Interviewer: The target is a NUDIX domain-containing protein from Alicyclobacus: MREQMKPWPKAFGFHTDEDKARARPHSVLVFPVLFHNVVWVHHSQRGWEVPGGKLESGEDVLSAVRRESYEEAGLTLGHITWVAEYQILVEGQAVPKWVYLADVIDVQARPTWSEIDDVRLFHPNLSPDMAKVFDYISPIMKDIVYERVWPIVARAARIGSVEEACL

The starting minibinder is: DVEEKIREIRRQLKELKEELKKGNREAILKRLQELYLKLPELMNFSPGEVENGHVRFAITRERVEKLFEEFEALFEEVLSL

Predicted starting complex, target first:
């Protein structure tokens, strides 16, 4: 199980300055806020994480955010806010990833064809410290990214609105 | 049912708090993470229902928050061992 996994690429170059972001990300990560909680998804191999994935060819970035949230968690999003950019190495090349917060305005049964096999509301007090020590949390959530964005994610969930929590 | 789940979670938190006095940090952490996964079950929602007042959300937000506060406090105690 854990012996099969290679080290996940570490995040680096984390920043929150939209003016310095690349023109386009390779993939997105979405923190959906619903009922003062955050929607997490269970990846069959990695564990609990949040919706996200690669952009498709020619796809608008916000379309990818909405598509991944629907495909993985059955969510329809309202207000969407860009939070951060970071990078990972893929075959020696840095590729940018973008982090979003989003309000959830509808929930439907998710499609069943993805590697995501469960969806749950998690309380925002699932801190980075807990995530690092809990075995069932995806490596993606054990890295610097969650640690850096967790304060704003928790604030938005506590308020119950990404739009109202606007940075 | 939601009330039975809350009582079971609180009972287990009490047991873990007593076991903390014995100092077995790693065993307690394993039980805490298993117990943490039961908390999202209190937040179940039906597809297409976004409104407050769904039966599965009959538990008040205050009770849920208090339960998470109790959990977090115990987690912090365990990390300090």
């Amino acid at each position: 199980m854990r012996e099969q996994m290679k080290p996940w690429p570490k995040a680096f170059g984390f920043h929150t300055d939209e003016d310095k972001a690349r023109a386009r990300p390779h993939s997105v990560l979405v923190f959906p806020v619903l009922f003062h909680n955050v929607v997490w998804v269970h990846h069959s191999q990695r564990g609990w994480e949040v919706p996200g994935g690669k952009l498709e060819s020619g796809e608008d970035v916000l379309s990818a955010v909405r598509r991944e949230s629907y495909e993985e968690a059955g969510l329809t999003l309202g207000h969407i806010t860009w939070v951060a950019e970071y990078q990972i190495l893929v075959e020696g090349q840095a590729v940018p990833k973008w982090v979003y917060l989003a309000d959830v305005i509808d929930v439907q049964a998710r499609p069943t064809w993805s590697e995501i096999d469960d969806v749950r509301l998690f309380h925002p007090n699932l801190s980075p410290d807990m995530a690092k020590v809990f075995d069932y949390i995806s490596p993606i959530m054990k890295d610097i990214v969650y640690e850096r964005v967790w304060p704003i994610v928790a604030r938005a969930a506590r308020i119950g609105s990404v739009e109202e929590a606007c940075l | 049912d939601v009330e039975e789940k809350i009582r079971e979670i609180r009972r287990q938190l009490k047991e873990l708090k007593e076991e903390l006095k014995k100092g077995n940090r790693e065993a307690i952490l394993k039980r805490l993470q298993e117990l943490y996964l039961k908390l999202p079950e209190l937040m179940n929602f039906s597809p297409g229902e976004v409104e407050n007042g769904h039966v599965r959300f009959a538990i008040t937000r205050e009770r849920v928050e208090k339960l998470f506060e109790e959990f977090e406090a115990l987690f912090e105690e365990v990390l300090s061992l």

Designer: All the structures and effects on binding here are computed, not measured in an experiment.

Interviewer: What's the binder mutation V50L likely to do to binding?

Designer: Likely enhance it. In its loop, valine rests against the target's F35. Leucine keeps that contact and also reaches D106 and V107, so the longer hydrophobic side chain probably fills this patch better. Elsewhere, binder Q33 and E72 gain hydrogen bonds to target D135 and N125. V50L is kept.

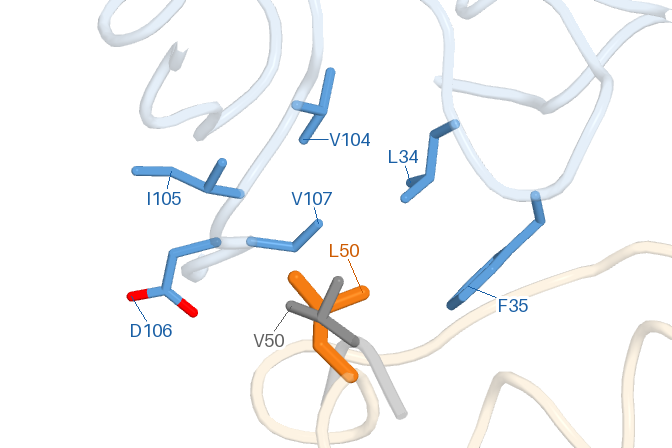
V50L near target F35, D106 and V107, with the old side chain gray, the new one orange and target residues blue. Dashes in these pictures mark polar contacts in a single prediction; the description keeps to bonds found in a majority of the models.

Interviewer: What does R61E do to binding?

Designer: It weakens predicted binding. The arginine, in helix 3, lies against target H36 and hydrogen-bonds to its backbone. Glutamate, shorter and unable to donate that bond, only grazes H36. Binder F57 also loses contact with target F35 and L121, which may add to the cost. R61 stays.

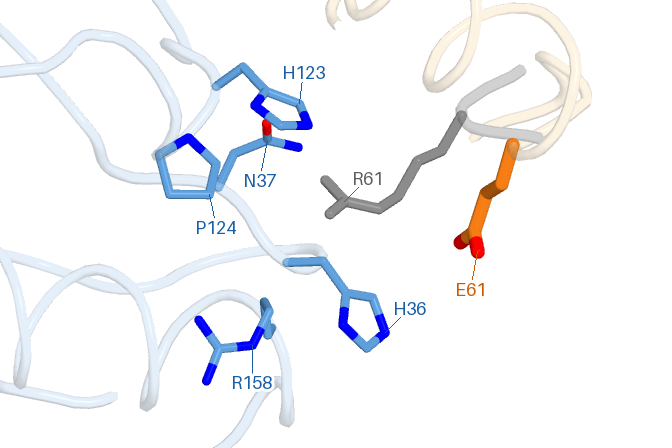
R61E with target H36, N37 and R158.

Interviewer: P47M: good idea or bad idea for binding?

Designer: Bad idea; modelled binding drops. This loop proline sits against target Q108 and A109, whereas methionine leaves them and only brushes L34 and L121. Proline's rigid ring may hold the loop in place, and it stays.

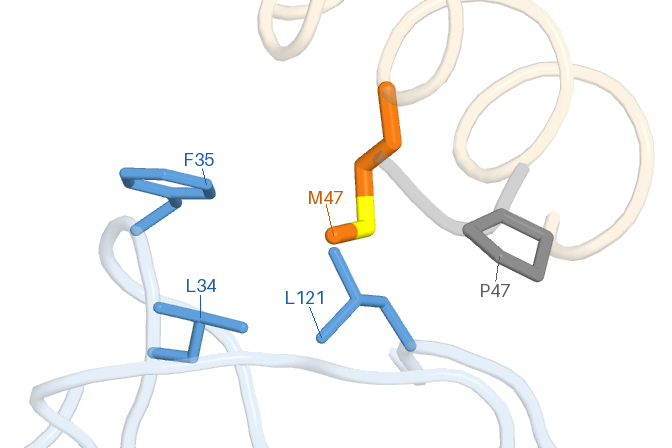
P47M near target L34, F35 and L121, with the old binder laid onto the new pose.

Interviewer: Does F57Y reduce the binder's affinity for the target?

Designer: No, predicted affinity seems steady. This loop ring stays on target F35 and trades L121 for H36, while binder R61 loses its packing against that histidine. The changes may cancel out, and the mutation is not kept.

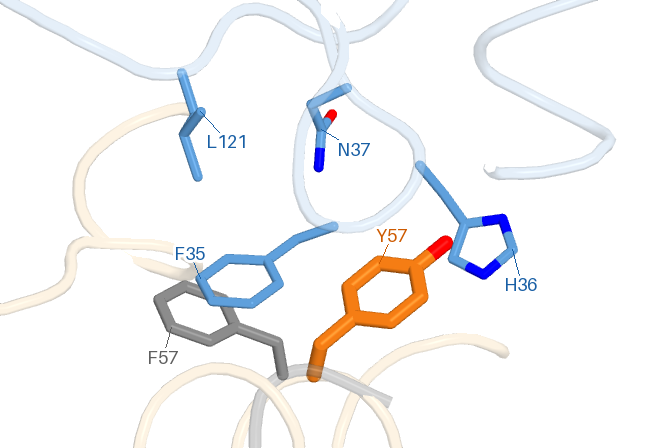
F57Y beside target F35, H36 and L121.

Interviewer: If we introduce P40S, should we expect the binder to improve?

Designer: Yes, improvement is expected. The proline in helix 2 touches target R120 and F122. Serine keeps the F122 contact and hydrogen-bonds to R120. That bond may explain the gain, and removing a proline may also relax the helix. Although binder E72 loses its hold on target N125, P40S joins V50L in the best design so far.

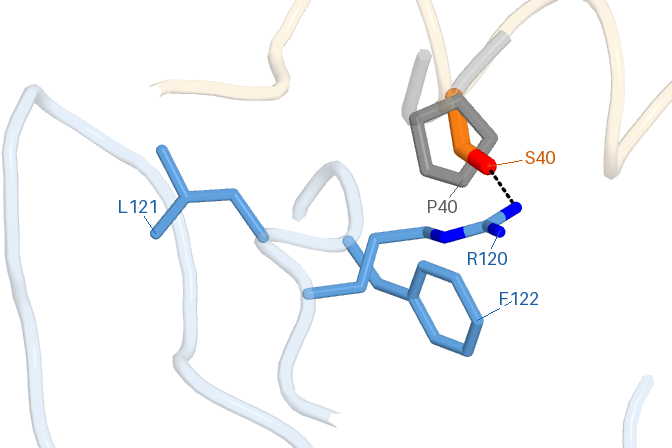
P40S with target R120, L121 and F122.

Interviewer: How does binding shift, if at all, with the Q33F and L79R variant?

Designer: It shifts downward in the prediction. In helix 2, Q33 hydrogen-bonds to target D135 and Y136. Phenylalanine reaches the target's W48 and I137 but gives up those bonds. In helix 3, R79 adds a salt bridge to target D129, which leucine only touches. The lost bonds may outweigh that gain, though the two effects can't be separated. Neither mutation is kept.

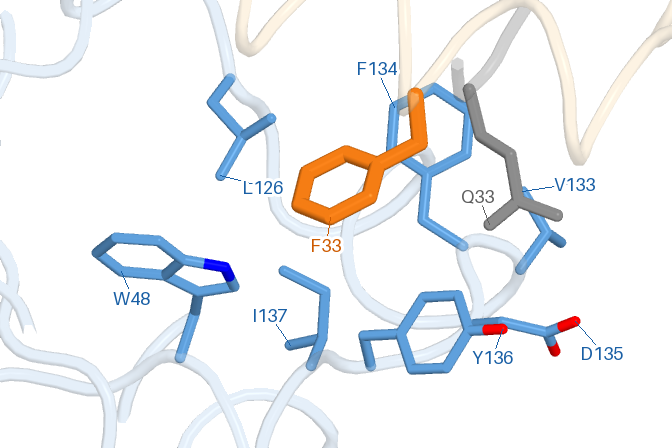
Q33F among target W48, F134, D135, Y136 and I137.

Interviewer: What are L37E and P47L together likely to do to binding?

Designer: Likely diminish it greatly. L37, in helix 2, touches target F122 and Y136, and its backbone bonds to R120; glutamate retains only Y136. Leucine at loop position 47 finds no stable contact, and nearby binder F45 comes away from target V107 and L121. Both a charge in a hydrophobic patch and a loosened loop could contribute. The pair is dropped.

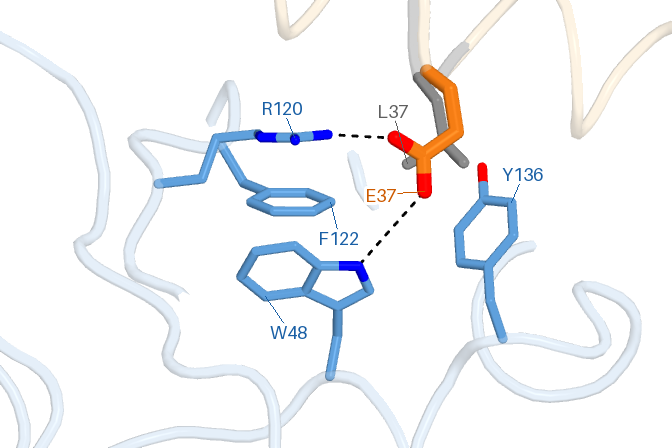
L37E near target R120, F122 and Y136.

Interviewer: What does S40F with N44Q do to binding?

Designer: It sharply weakens predicted binding. Phenylalanine lies against target R120 and F122, but the hydrogen bonds to R120 from binder S40 and the L37 backbone disappear. In the loop, Q44 meets target R120 more fully than asparagine does and bonds to the L121 backbone. Bulk at position 40 may be the trouble, but this variant doesn't isolate it. Neither carries forward.

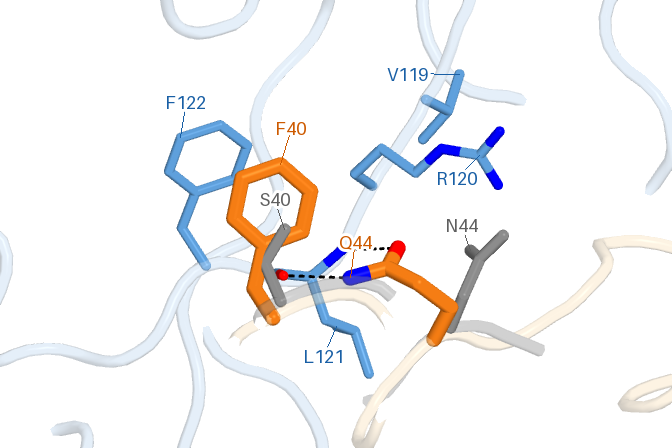
S40F and N44Q with target R120, L121 and F122.

Interviewer: Is N44T a good idea or a bad one for binding?

Designer: Neither, really. Computed binding holds steady. Asparagine skims target V119 and R120, and threonine skims R120 and L121, so neither seems to contribute much. The bond from binder L37 to target R120 vanishes here too, suggesting it is dispensable. N44 stays.

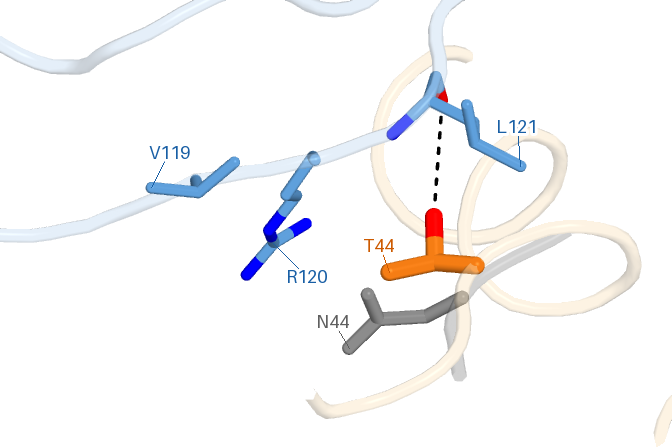
N44T beside target V119, R120 and L121.

Interviewer: Do F45Y and F71Y together reduce the binder's affinity?

Designer: No, modelled affinity seems unchanged. At loop position 45, the ring keeps target V107 and L121 but loses L34. At 71, in helix 3, it stays on target M130 and F134. The added hydroxyls form no hydrogen bonds with the target and seem merely tolerated. Both phenylalanines stay.

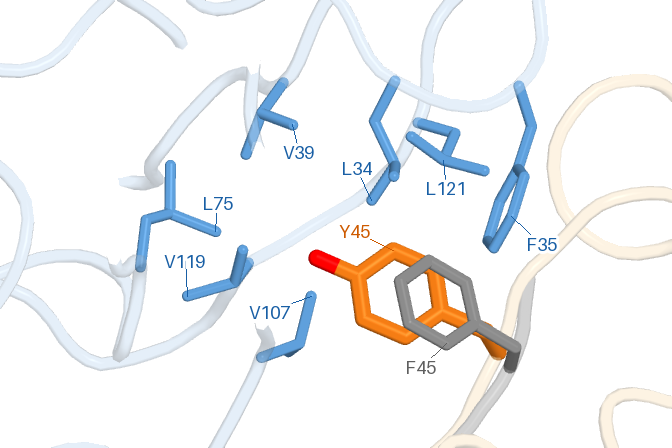
F45Y among target L34, V107 and L121.

Interviewer: Should we expect E72Y to improve the binder?

Designer: No, expect a decline. Glutamate and tyrosine both lean on target M130 from helix 3, and binder Y36 even gains a contact with that methionine. The contacts don't explain this result. E72 stays.

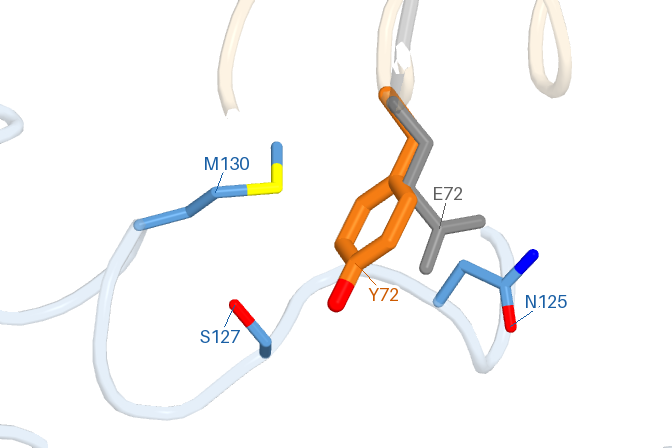
E72Y with target N125, S127 and M130.

Interviewer: Can you tell me how binding shifts, if at all, with Q33E?

Designer: It isn't predicted to shift appreciably. Glutamate has nearly glutamine's shape, keeps the contacts with target F134, D135 and Y136, and hydrogen-bonds to the backbone of the last two. It also brings a negative charge close to D135 and loses the bond to that side chain, perhaps offsetting any benefit. The best design so far is unchanged.

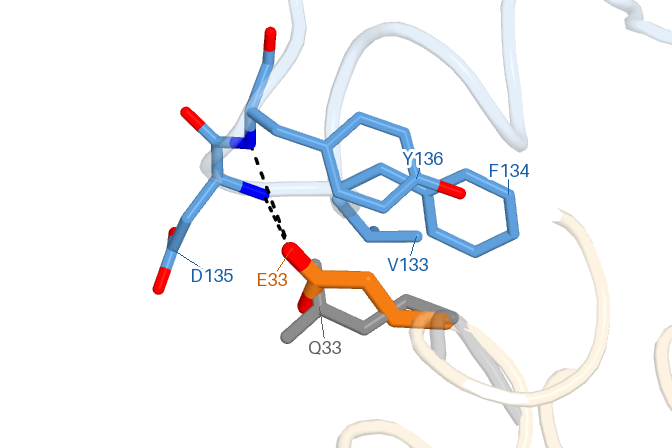
Q33E beside target F134, D135 and Y136.

Interviewer: What's P47K likely to do to binding?

Designer: Likely diminish it. Lysine forms a salt bridge with target D118 but abandons Q108 and A109. Methionine and leucine also leave that patch, which suggests proline's fit there matters more than a new charge pair. P47 stays.

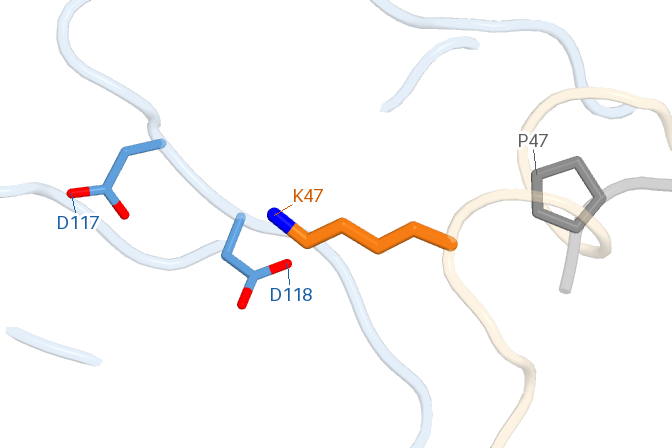
P47K near target D117 and D118, with the old binder laid onto the new pose.

Interviewer: What does L79I do to binding?

Designer: Nothing notable; predicted binding holds steady. Leucine, near the end of helix 3, rests on target D129, while isoleucine hardly reaches it. That contact probably counts for little. The mutation is not kept.

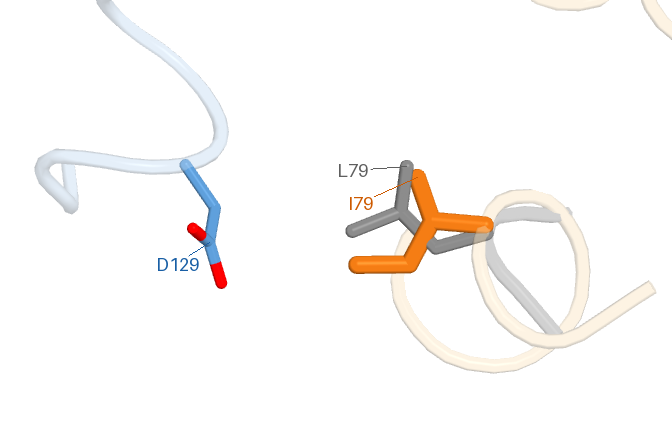
L79I beside target D129.

Interviewer: Q33E with Y36F: good idea or bad idea for binding?

Designer: Good idea, predicted affinity rises. E33 again bonds to the backbone of target D135 and Y136. In helix 2, Y36 hydrogen-bonds to target N125 and the L126 backbone. Phenylalanine loses those bonds, keeps the packing against L126 and F134, and adds F122, so a plain ring may suit this hydrophobic patch better. Since Q33E alone changes little, the gain probably comes from Y36F or from the pairing. Both are kept.

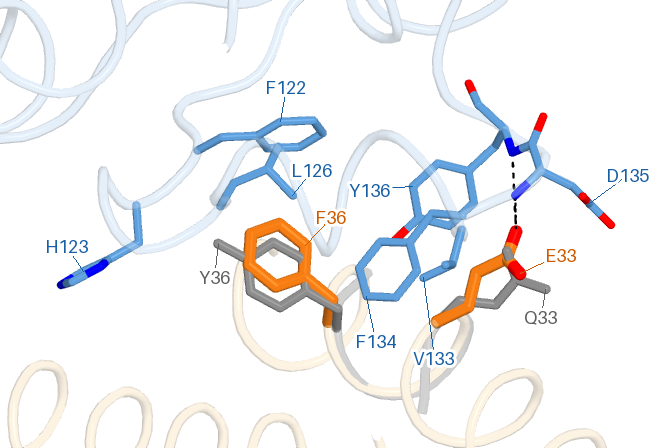
Q33E and Y36F with target F122, L126, F134, D135 and Y136.

Interviewer: Does L29I with F68L reduce the binder's affinity?

Designer: Yes, computed affinity seems to fall steeply. In helix 2, L29 just grazes target F134, while isoleucine settles against V133. In helix 3, leucine at 68 still meets target H123, but binder E65 no longer rests against it, and binder R61 loses hydrogen bonds to target H36 and R158. Helix 3 may sit less well, though neither mutation can be blamed alone. Both are dropped.

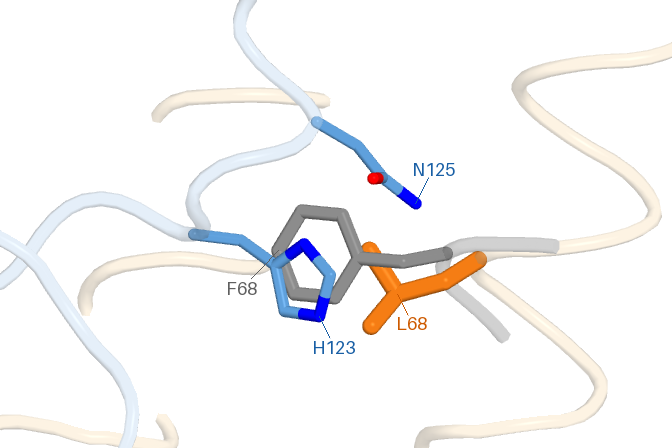
F68L near target H123 and N125.

Interviewer: Which design is best overall?

Designer: The one carrying Q33E, Y36F, P40S and V50L. It is predicted to bind far better than the start, with a confidently modelled interface: DVEEKIREIRRQLKELKEELKKGNREAILKRLEELFLKLSELMNFSPGELENGHVRFAITRERVEKLFEEFEALFEEVLSL

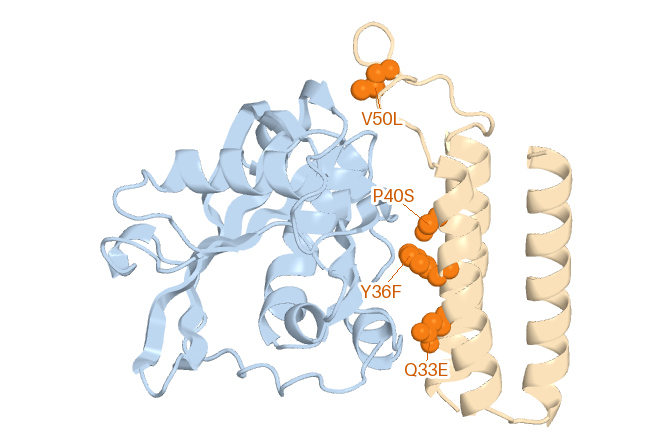
The whole final complex, with the target pale blue, the binder pale orange and the side chains that differ from the start as orange spheres.

Interviewer: What does this target want from a binder?

Designer: The predictions favor hydrophobic packing supported by well-placed hydrogen bonds. Binder F36, L37, F71 and F75 cover the target surface formed by F122, L126, M130, F134 and Y136. In the binder's loop, F45, L50 and F57 gather around target F35, with leucine preferred to valine at 50 and either phenylalanine or tyrosine tolerated at 45 and 57. Proline does best among the residues tried at 47.

For the binder's polar contacts, they favor a small serine at 40 near target R120, glutamine or glutamate at 33 to bond with the target's backbone, and arginine at 61 facing target H36.

They argue against replacing the binder's P47, reversing the charge at 61 or putting tyrosine at 72. With less certainty, because these come in pairs, they also disfavor phenylalanine at 33 or 40, glutamate at 37 and leucine at 68. A new salt bridge is no guarantee of better predicted binding when existing contacts are lost along the way.